Substitutions in a minibinder against a Saccharomycetales SET domain-containing protein

The target is a SET domain-containing protein from Saccharomycetales.

Target sequence: MSASKPKNWPEGLIFVTRNVYSKKLAADELAAIGHDVKKQATVRAQNPSNLVKIKKILDPKHPAYGQNGLFAARKLAPGSHVIDYLGYVHNSQDTDPTSDYDIQLDKQSGIAIDAQKWGTEARMINDYRGIQSKPNVKFDDHYVDGQLRVAVFVLNQPISAGDELCINYGKGFWQARVGS

Starting binder, the initial baseline: MDPFARMTEEEGRAVLRLFAEYYPEEYAEMQRLGITAEEFIEMVRSREIRGQNARILRNSLEMVERLGYQ

This is the structural model for those sequences.
Amino acid sequence: MSASKPKNWPEGLIFVTRNVYSKKLAADELAAIGHDVKKQATVRAQNPSNLVKIKKILDPKHPAYGQNGLFAARKLAPGSHVIDYLGYVHNSQDTDPTSDYDIQLDKQSGIAIDAQKWGTEARMINDYRGIQSKPNVKFDDHYVDGQLRVAVFVLNQPISAGDELCINYGKGFWQARVGS
Amino acid sequence: MDPFARMTEEEGRAVLRLFAEYYPEEYAEMQRLGITAEEFIEMVRSREIRGQNARILRNSLEMVERLGYQ
């Protein structure tokens, strides 16, 4: 059952093919995201993707210089699924405030996915600002065998092989101050 | 190591200038909410801003340190 890691996967980071679920998630929280503990081993895996490549950013003017970016390995069609954003799934009370890789999974319940320690290639995707004029991918809901995931989808224009995948981060920036 | 723990006030103000340049709609919302530069710096240092939004600001801080943006 071992899966190989993607090429250029960083040391100290754990590649996962399925979400890792906090033991603290309550039954109603698990139900909200379609997670059935009995079926976890059979939910379809996200294996290393041949659609993308991890590359270290070597341009000092790139905002993520010295870190990684995610690049298209081949032409990607508009609207197509690229890869799932997997990681540690947790409730709002269990949020790691030092993580740079926590994203929302289910808005109603406050459940999030944290890719700080466990993840897929999707965690390498950078914000578009300072890199290119607009994003070319987005996060969206993706149901796999009834389980809710967050996944990466191409926007309305194709992506050429070799282009960096960039997303529009920055949503909910002031959420703590507007009383959510 | 948390890079925000070592962020100086001068670096924090430079990060805010990059934020205004790259994220003008979010900066305008900051102003509408009455969040001062001093409060922004403390929100960053205290990790009130989280997840991928914190990643954006960490990258800006490293850019400030690397390129000397004022």

All structures and binding effects described here are computed predictions, not measurements.

The first mutant is Gln52Leu. The binder's Gln52 hydrogen-bonds to the target's Tyr85 and Tyr169 and packs against Ile103 and Tyr169. Predicted binding is essentially unchanged, and the baseline stays. Leucine gives up the hydrogen bonds but adds target Phe139, suggesting an even trade of polar for hydrophobic contact.

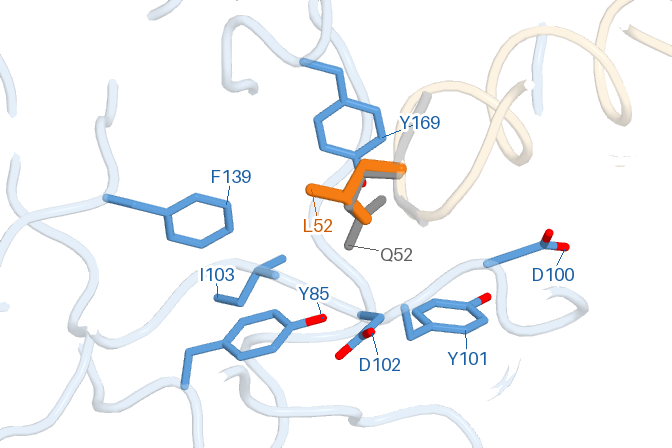
Gln52Leu near target Tyr85, Ile103, Phe139 and Tyr169, with the old side chain gray, the new one orange and target residues blue. Dashes in these pictures mark polar contacts in a single prediction; only those that persist from model to model count as bonds in the text.

Arg66Ile replaces a helix 4 arginine that hydrogen-bonds to the target backbone at Pro60 and His62 and rests on Tyr65. The substitution is predicted to destabilize the complex. Isoleucine keeps only Tyr65, and losing the backbone bonds probably costs more than it returns.

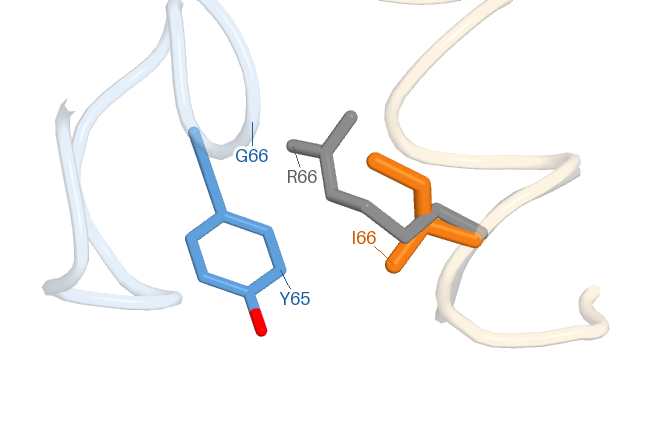
Arg66Ile beside target Tyr65 and Gly66, with the old binder laid onto the new pose.

Asn53Met alters a residue that hydrogen-bonds to the backbone of target Gly170 and Lys171 and contacts Gly170 and Phe173. Computed binding goes down. Methionine retains just Phe173, presumably because it cannot supply the amide's bonds to this loop.

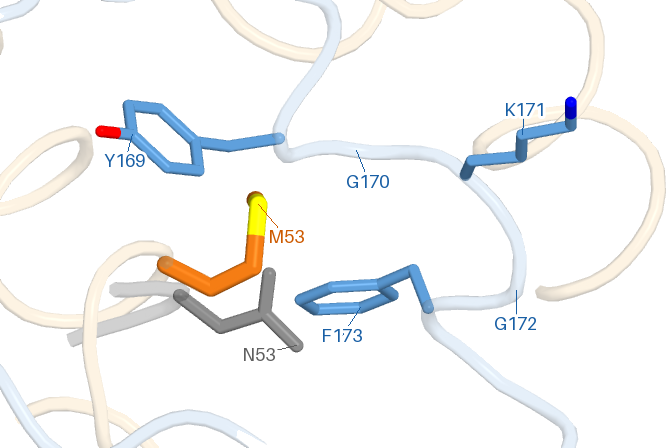
Asn53Met against the target stretch from Tyr169 to Phe173.

In Phe19Leu + Met30Leu + Glu48Asp, the original phenylalanine and methionine both touch target Trp174, the former also Phe173, while the glutamate contacts Ala176 and forms a salt bridge with Arg177. This mutant is a far poorer predicted binder. It has no reliable pose, so new contacts cannot be read. Shortening all three side chains may undermine this patch, but none can be singled out.

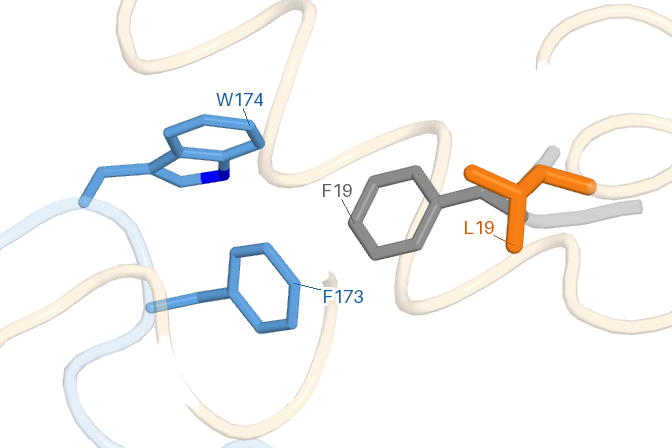
Phe19Leu near target Phe173 and Trp174, with the mutant laid onto the baseline's pose.

Phe19Glu + Arg50Glu + Glu62Gln changes the same phenylalanine, an arginine lying on target Pro97, and a glutamate that grazes target Gln67. Predicted binding is reduced. The binder's Gln62 gains a hydrogen bond to that glutamine, but Glu19 makes no lasting contact and Glu50 only brushes Thr95 and Pro97. Lost aromatic packing is a plausible cause, though not an isolated one.

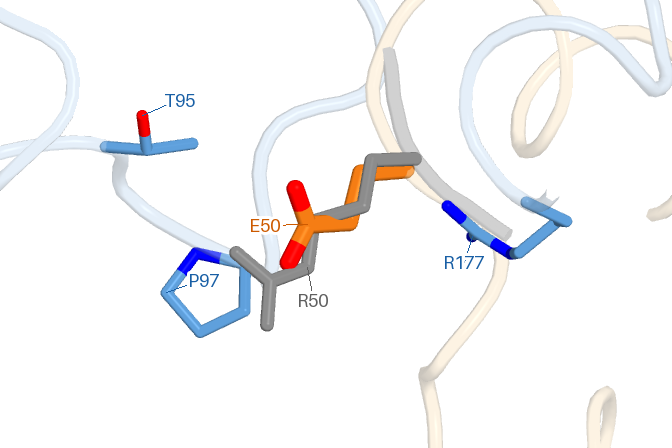
Arg50Glu with target Thr95, Pro97 and Arg177.

Leu67Val shortens a residue near the end of helix 4 that only skims target Pro60. The predicted effect is negative. Valine has no persistent target contact, and bonds weaken elsewhere, including that from binder Arg55 to target Tyr101. The small local change does not explain the result.

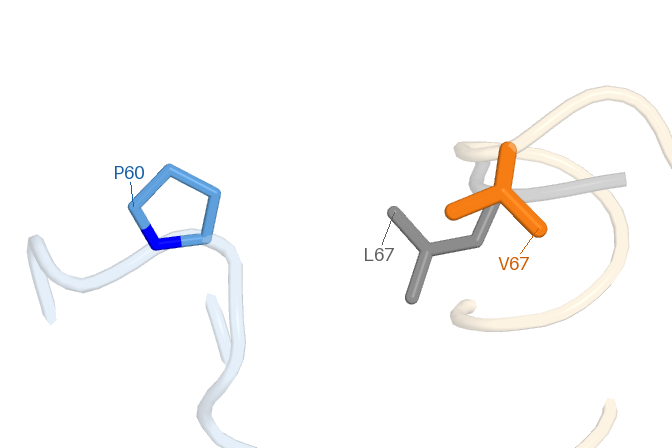
Leu67Val beside target Pro60.

Next is Phe40Trp + Arg47Leu + Met63Gly. Binder Phe40 touches target Trp174, and Met63 lightly meets Lys61 and Pro63. Binder Arg47 lies along target Pro97 and Thr98, bonding to the latter's backbone and pairing with Asp100. Computed binding goes down sharply, and no dependable pose emerges. Crowding at the tryptophan, a lost salt bridge and a helix loosened by glycine are all possible causes.

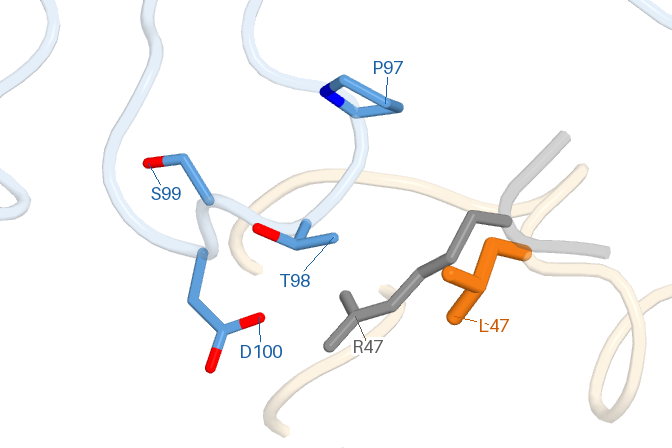
Arg47Leu beside the target loop from Pro97 to Asp100.

Leu67Phe enlarges the leucine that skims target Pro60. The result is a poorer predicted binder. Phenylalanine reaches target Tyr65 and Gly66, but binder Tyr22 and Tyr23 lose their hydrogen bonds to Arg129 and Asp127. The added packing may come at the price of a shifted pose.

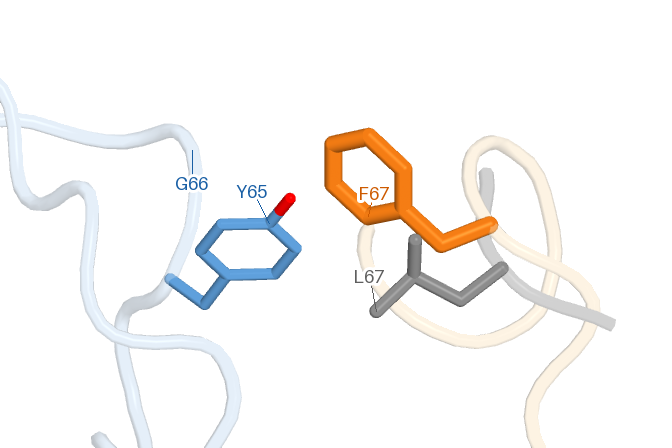
Leu67Phe near target Tyr65 and Gly66, with the old binder laid onto the new pose.

Leu33Phe sits in helix 2, where leucine contacts target Trp174 and Val178. Predicted binding stays about the same, so the starting design remains the baseline. The ring keeps both partners, suggesting that this site accepts extra bulk without rewarding it.

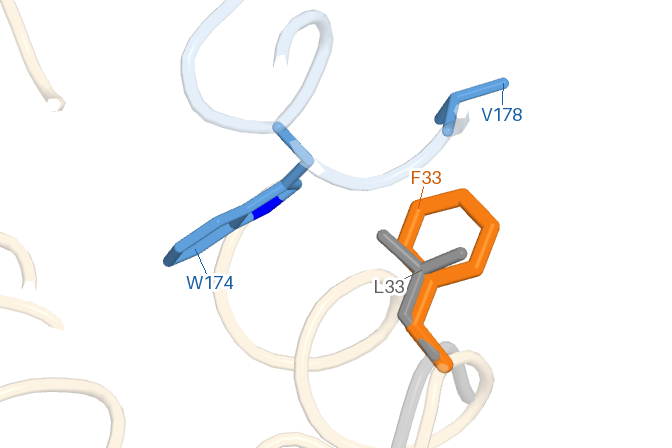
Leu33Phe against target Trp174 and Val178.

Arg58Val removes a helix 4 arginine that hydrogen-bonds to target Gln67 and forms a salt bridge with Asp100. It is predicted to destabilize the complex. Valine scarcely reaches the aspartate, which likely calls for a long, positively charged partner.

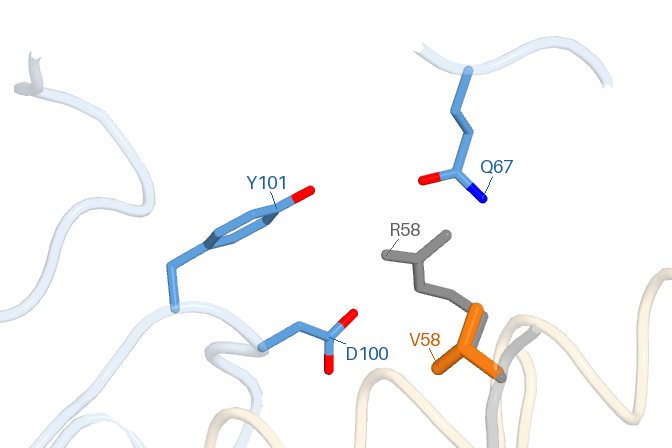
Arg58Val with target Gln67, Asp100 and Tyr101.

Met30Trp + Gln52Tyr + Asn59Trp puts aromatics in place of the methionine on target Trp174, the glutamine bonded to Tyr85 and Tyr169, and an asparagine that touches Pro63 and bonds to Gln67. Predicted binding is reduced. Trp30 keeps its partner, Tyr52 adds target Phe139 and a backbone bond to Asp102, and Trp59 spreads over Pro63, Ala64 and the region from Asn126 to Ile131. However, binder Tyr22, Tyr23 and Arg47 lose contacts, so the combined bulk may displace existing interactions.

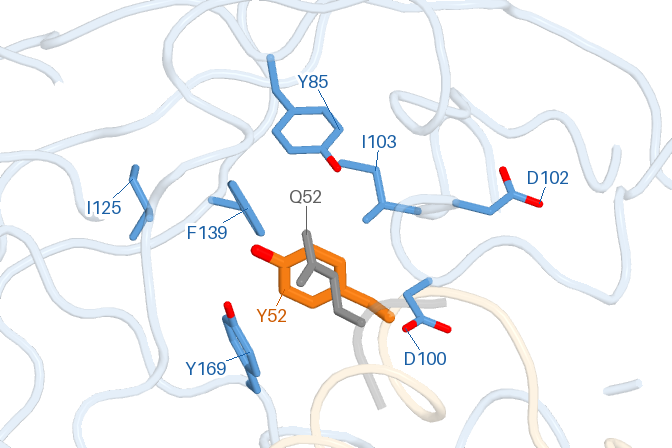
Gln52Tyr among target Tyr85, Asp102, Ile103, Phe139 and Tyr169.

Glu26Trp + Gln52Leu + Ser60Leu combines the earlier substitution at the Tyr169 pocket with two others. Binder Glu26 rests on target Phe173 and makes a backbone hydrogen bond to Trp174, while Ser60 has no consistent partner. Predicted binding is improved, and this mutant becomes the baseline. Trp26 keeps the glutamate's contacts and adds target Arg129, Leu52 again meets Ile103, Phe139 and Tyr169, and Leu60 grazes Pro63. Binder Tyr22 also moves from target Arg129 and Gly130 toward Pro60, Lys61 and His62. A broad ring spanning arginine and phenylalanine is an attractive explanation, especially as Gln52Leu alone was neutral, but Glu26Trp is not tested separately.

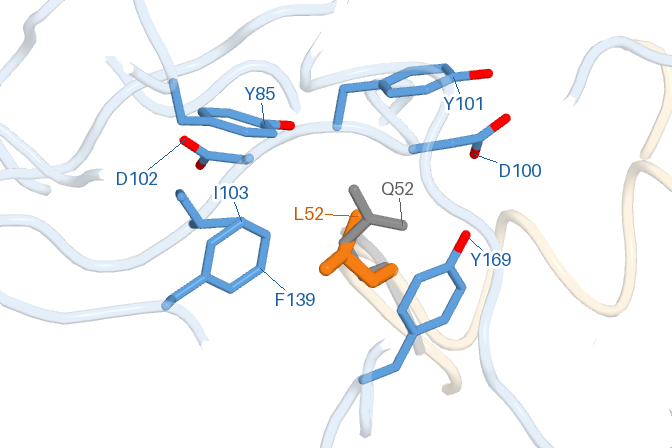
Gln52Leu near target Tyr85, Ile103, Phe139 and Tyr169.

On this baseline, Phe19Gln replaces the helix 1 ring that packs against target Phe173 and Trp174. The predicted effect is strongly negative. Glutamine makes only glancing contact with either. Every mutant lacking Phe19 fares worse, and this single substitution supports the inference that the ring itself matters.

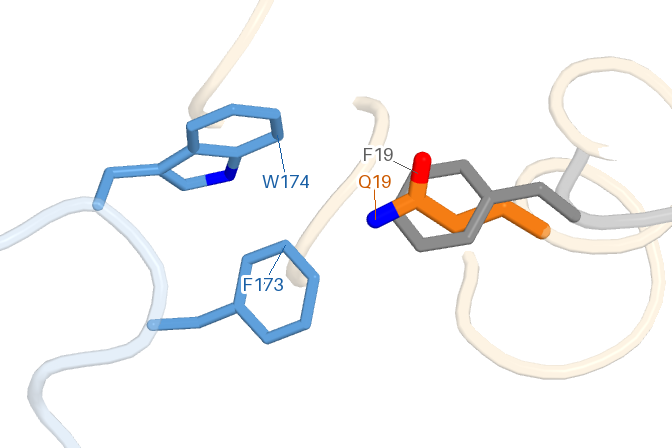
Phe19Gln beside target Phe173 and Trp174.

Phe4Leu + Ile35Thr + Leu52Phe alters a phenylalanine grazing target Asp100, an isoleucine on Trp174 and Arg177, and the leucine in the Tyr169 pocket. Computed binding goes down. Leu4 remains peripheral, Thr35 loses contact, and Phe52 adds target Tyr85 and Tyr101 as binder Arg55 loses its bond to Tyr101. Either thinner cover on the tryptophan or an overfilled pocket could be responsible.

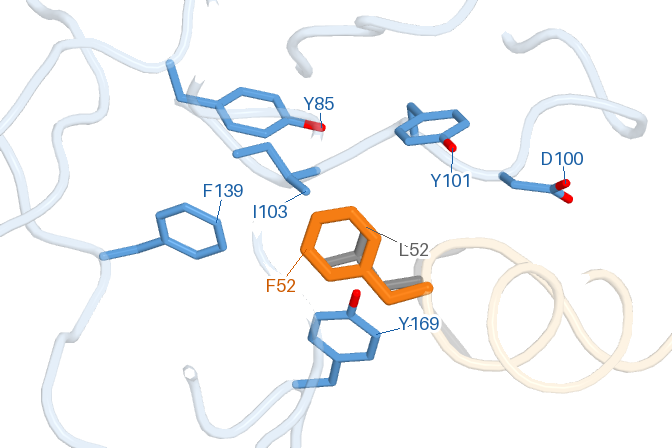
Leu52Phe among target Tyr85, Tyr101, Ile103, Phe139 and Tyr169.

Glu48Val replaces the loop glutamate that forms a salt bridge with target Arg177. This mutant is a poorer predicted binder. Valine merely brushes target Ala176, and the missing charge pair is the likely reason.

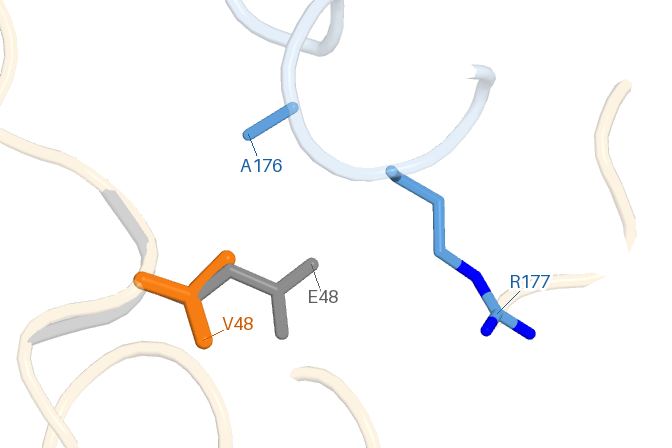
Glu48Val with target Ala176 and Arg177.

Arg66Ile is now made on the current baseline, where the arginine has no stable target contact. It is predicted to stabilize the complex and is carried forward. Isoleucine packs against target Tyr65, while binder Tyr22 switches its hydrogen bond from the backbone of Pro60 to that of Lys61. The substitution that hurt the starting design probably helps here because the arginine no longer has backbone bonds to lose.

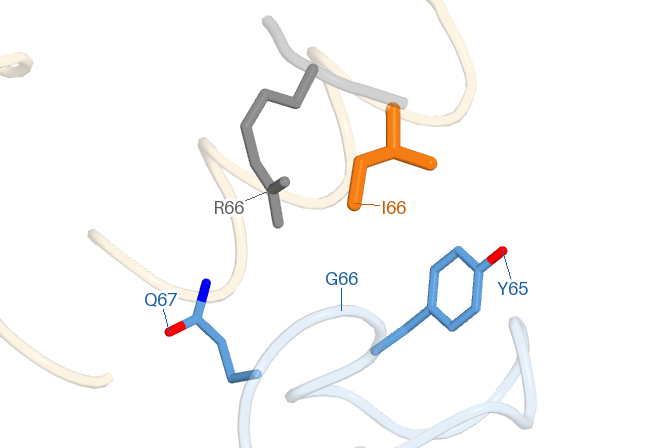
Arg66Ile beside target Tyr65, Gly66 and Gln67.

The best design is therefore Glu26Trp + Gln52Leu + Ser60Leu + Arg66Ile, a far better predicted binder than the start, with a confidently modelled interface.

Final sequence: MDPFARMTEEEGRAVLRLFAEYYPEWYAEMQRLGITAEEFIEMVRSREIRGLNARILRNLLEMVEILGYQ

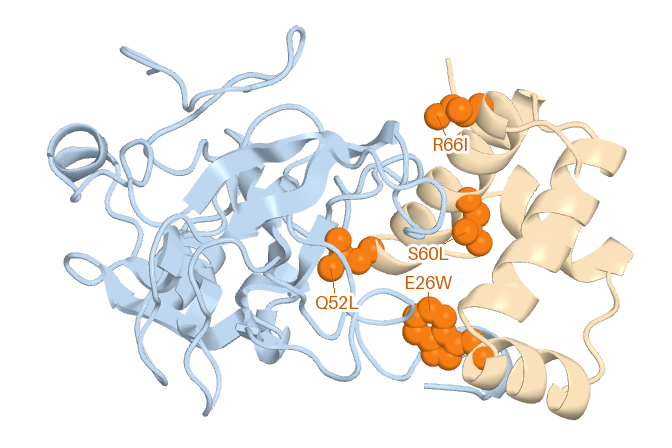
The final complex, with the target pale blue, the binder pale orange and side chains that differ from the start as orange spheres.

The predictions favor a hydrophobic cradle for the target's Phe173 and Trp174. Binder Phe19 is its best-supported member, joined in the model by Trp26, Met30, Leu33, Ile35, Phe40, Met43, Ile49 and Leu57. They also favor complementary charges nearby: binder Glu48 for target Arg177, and Arg58, probably with Arg47, for target Asp100.

Along binder helix 4, position 52 accepts glutamine or leucine against target Ile103 and Tyr169, whereas aromatics there appear only in poorer combinations. Asparagine is preferred to methionine at 53, and leucine to valine or phenylalanine at 67. Arg55, never substituted, hydrogen-bonds to the target backbone from Arg123 to Ile125. Position 66 favors isoleucine on target Tyr65, but only in the background where arginine has lost its bonds.

The predictions argue against polar residues at binder position 19, against trading salt bridges for small hydrophobic side chains, and against adding bulk simply to touch more of the target. A substitution is best judged in the pose of the design that will carry it.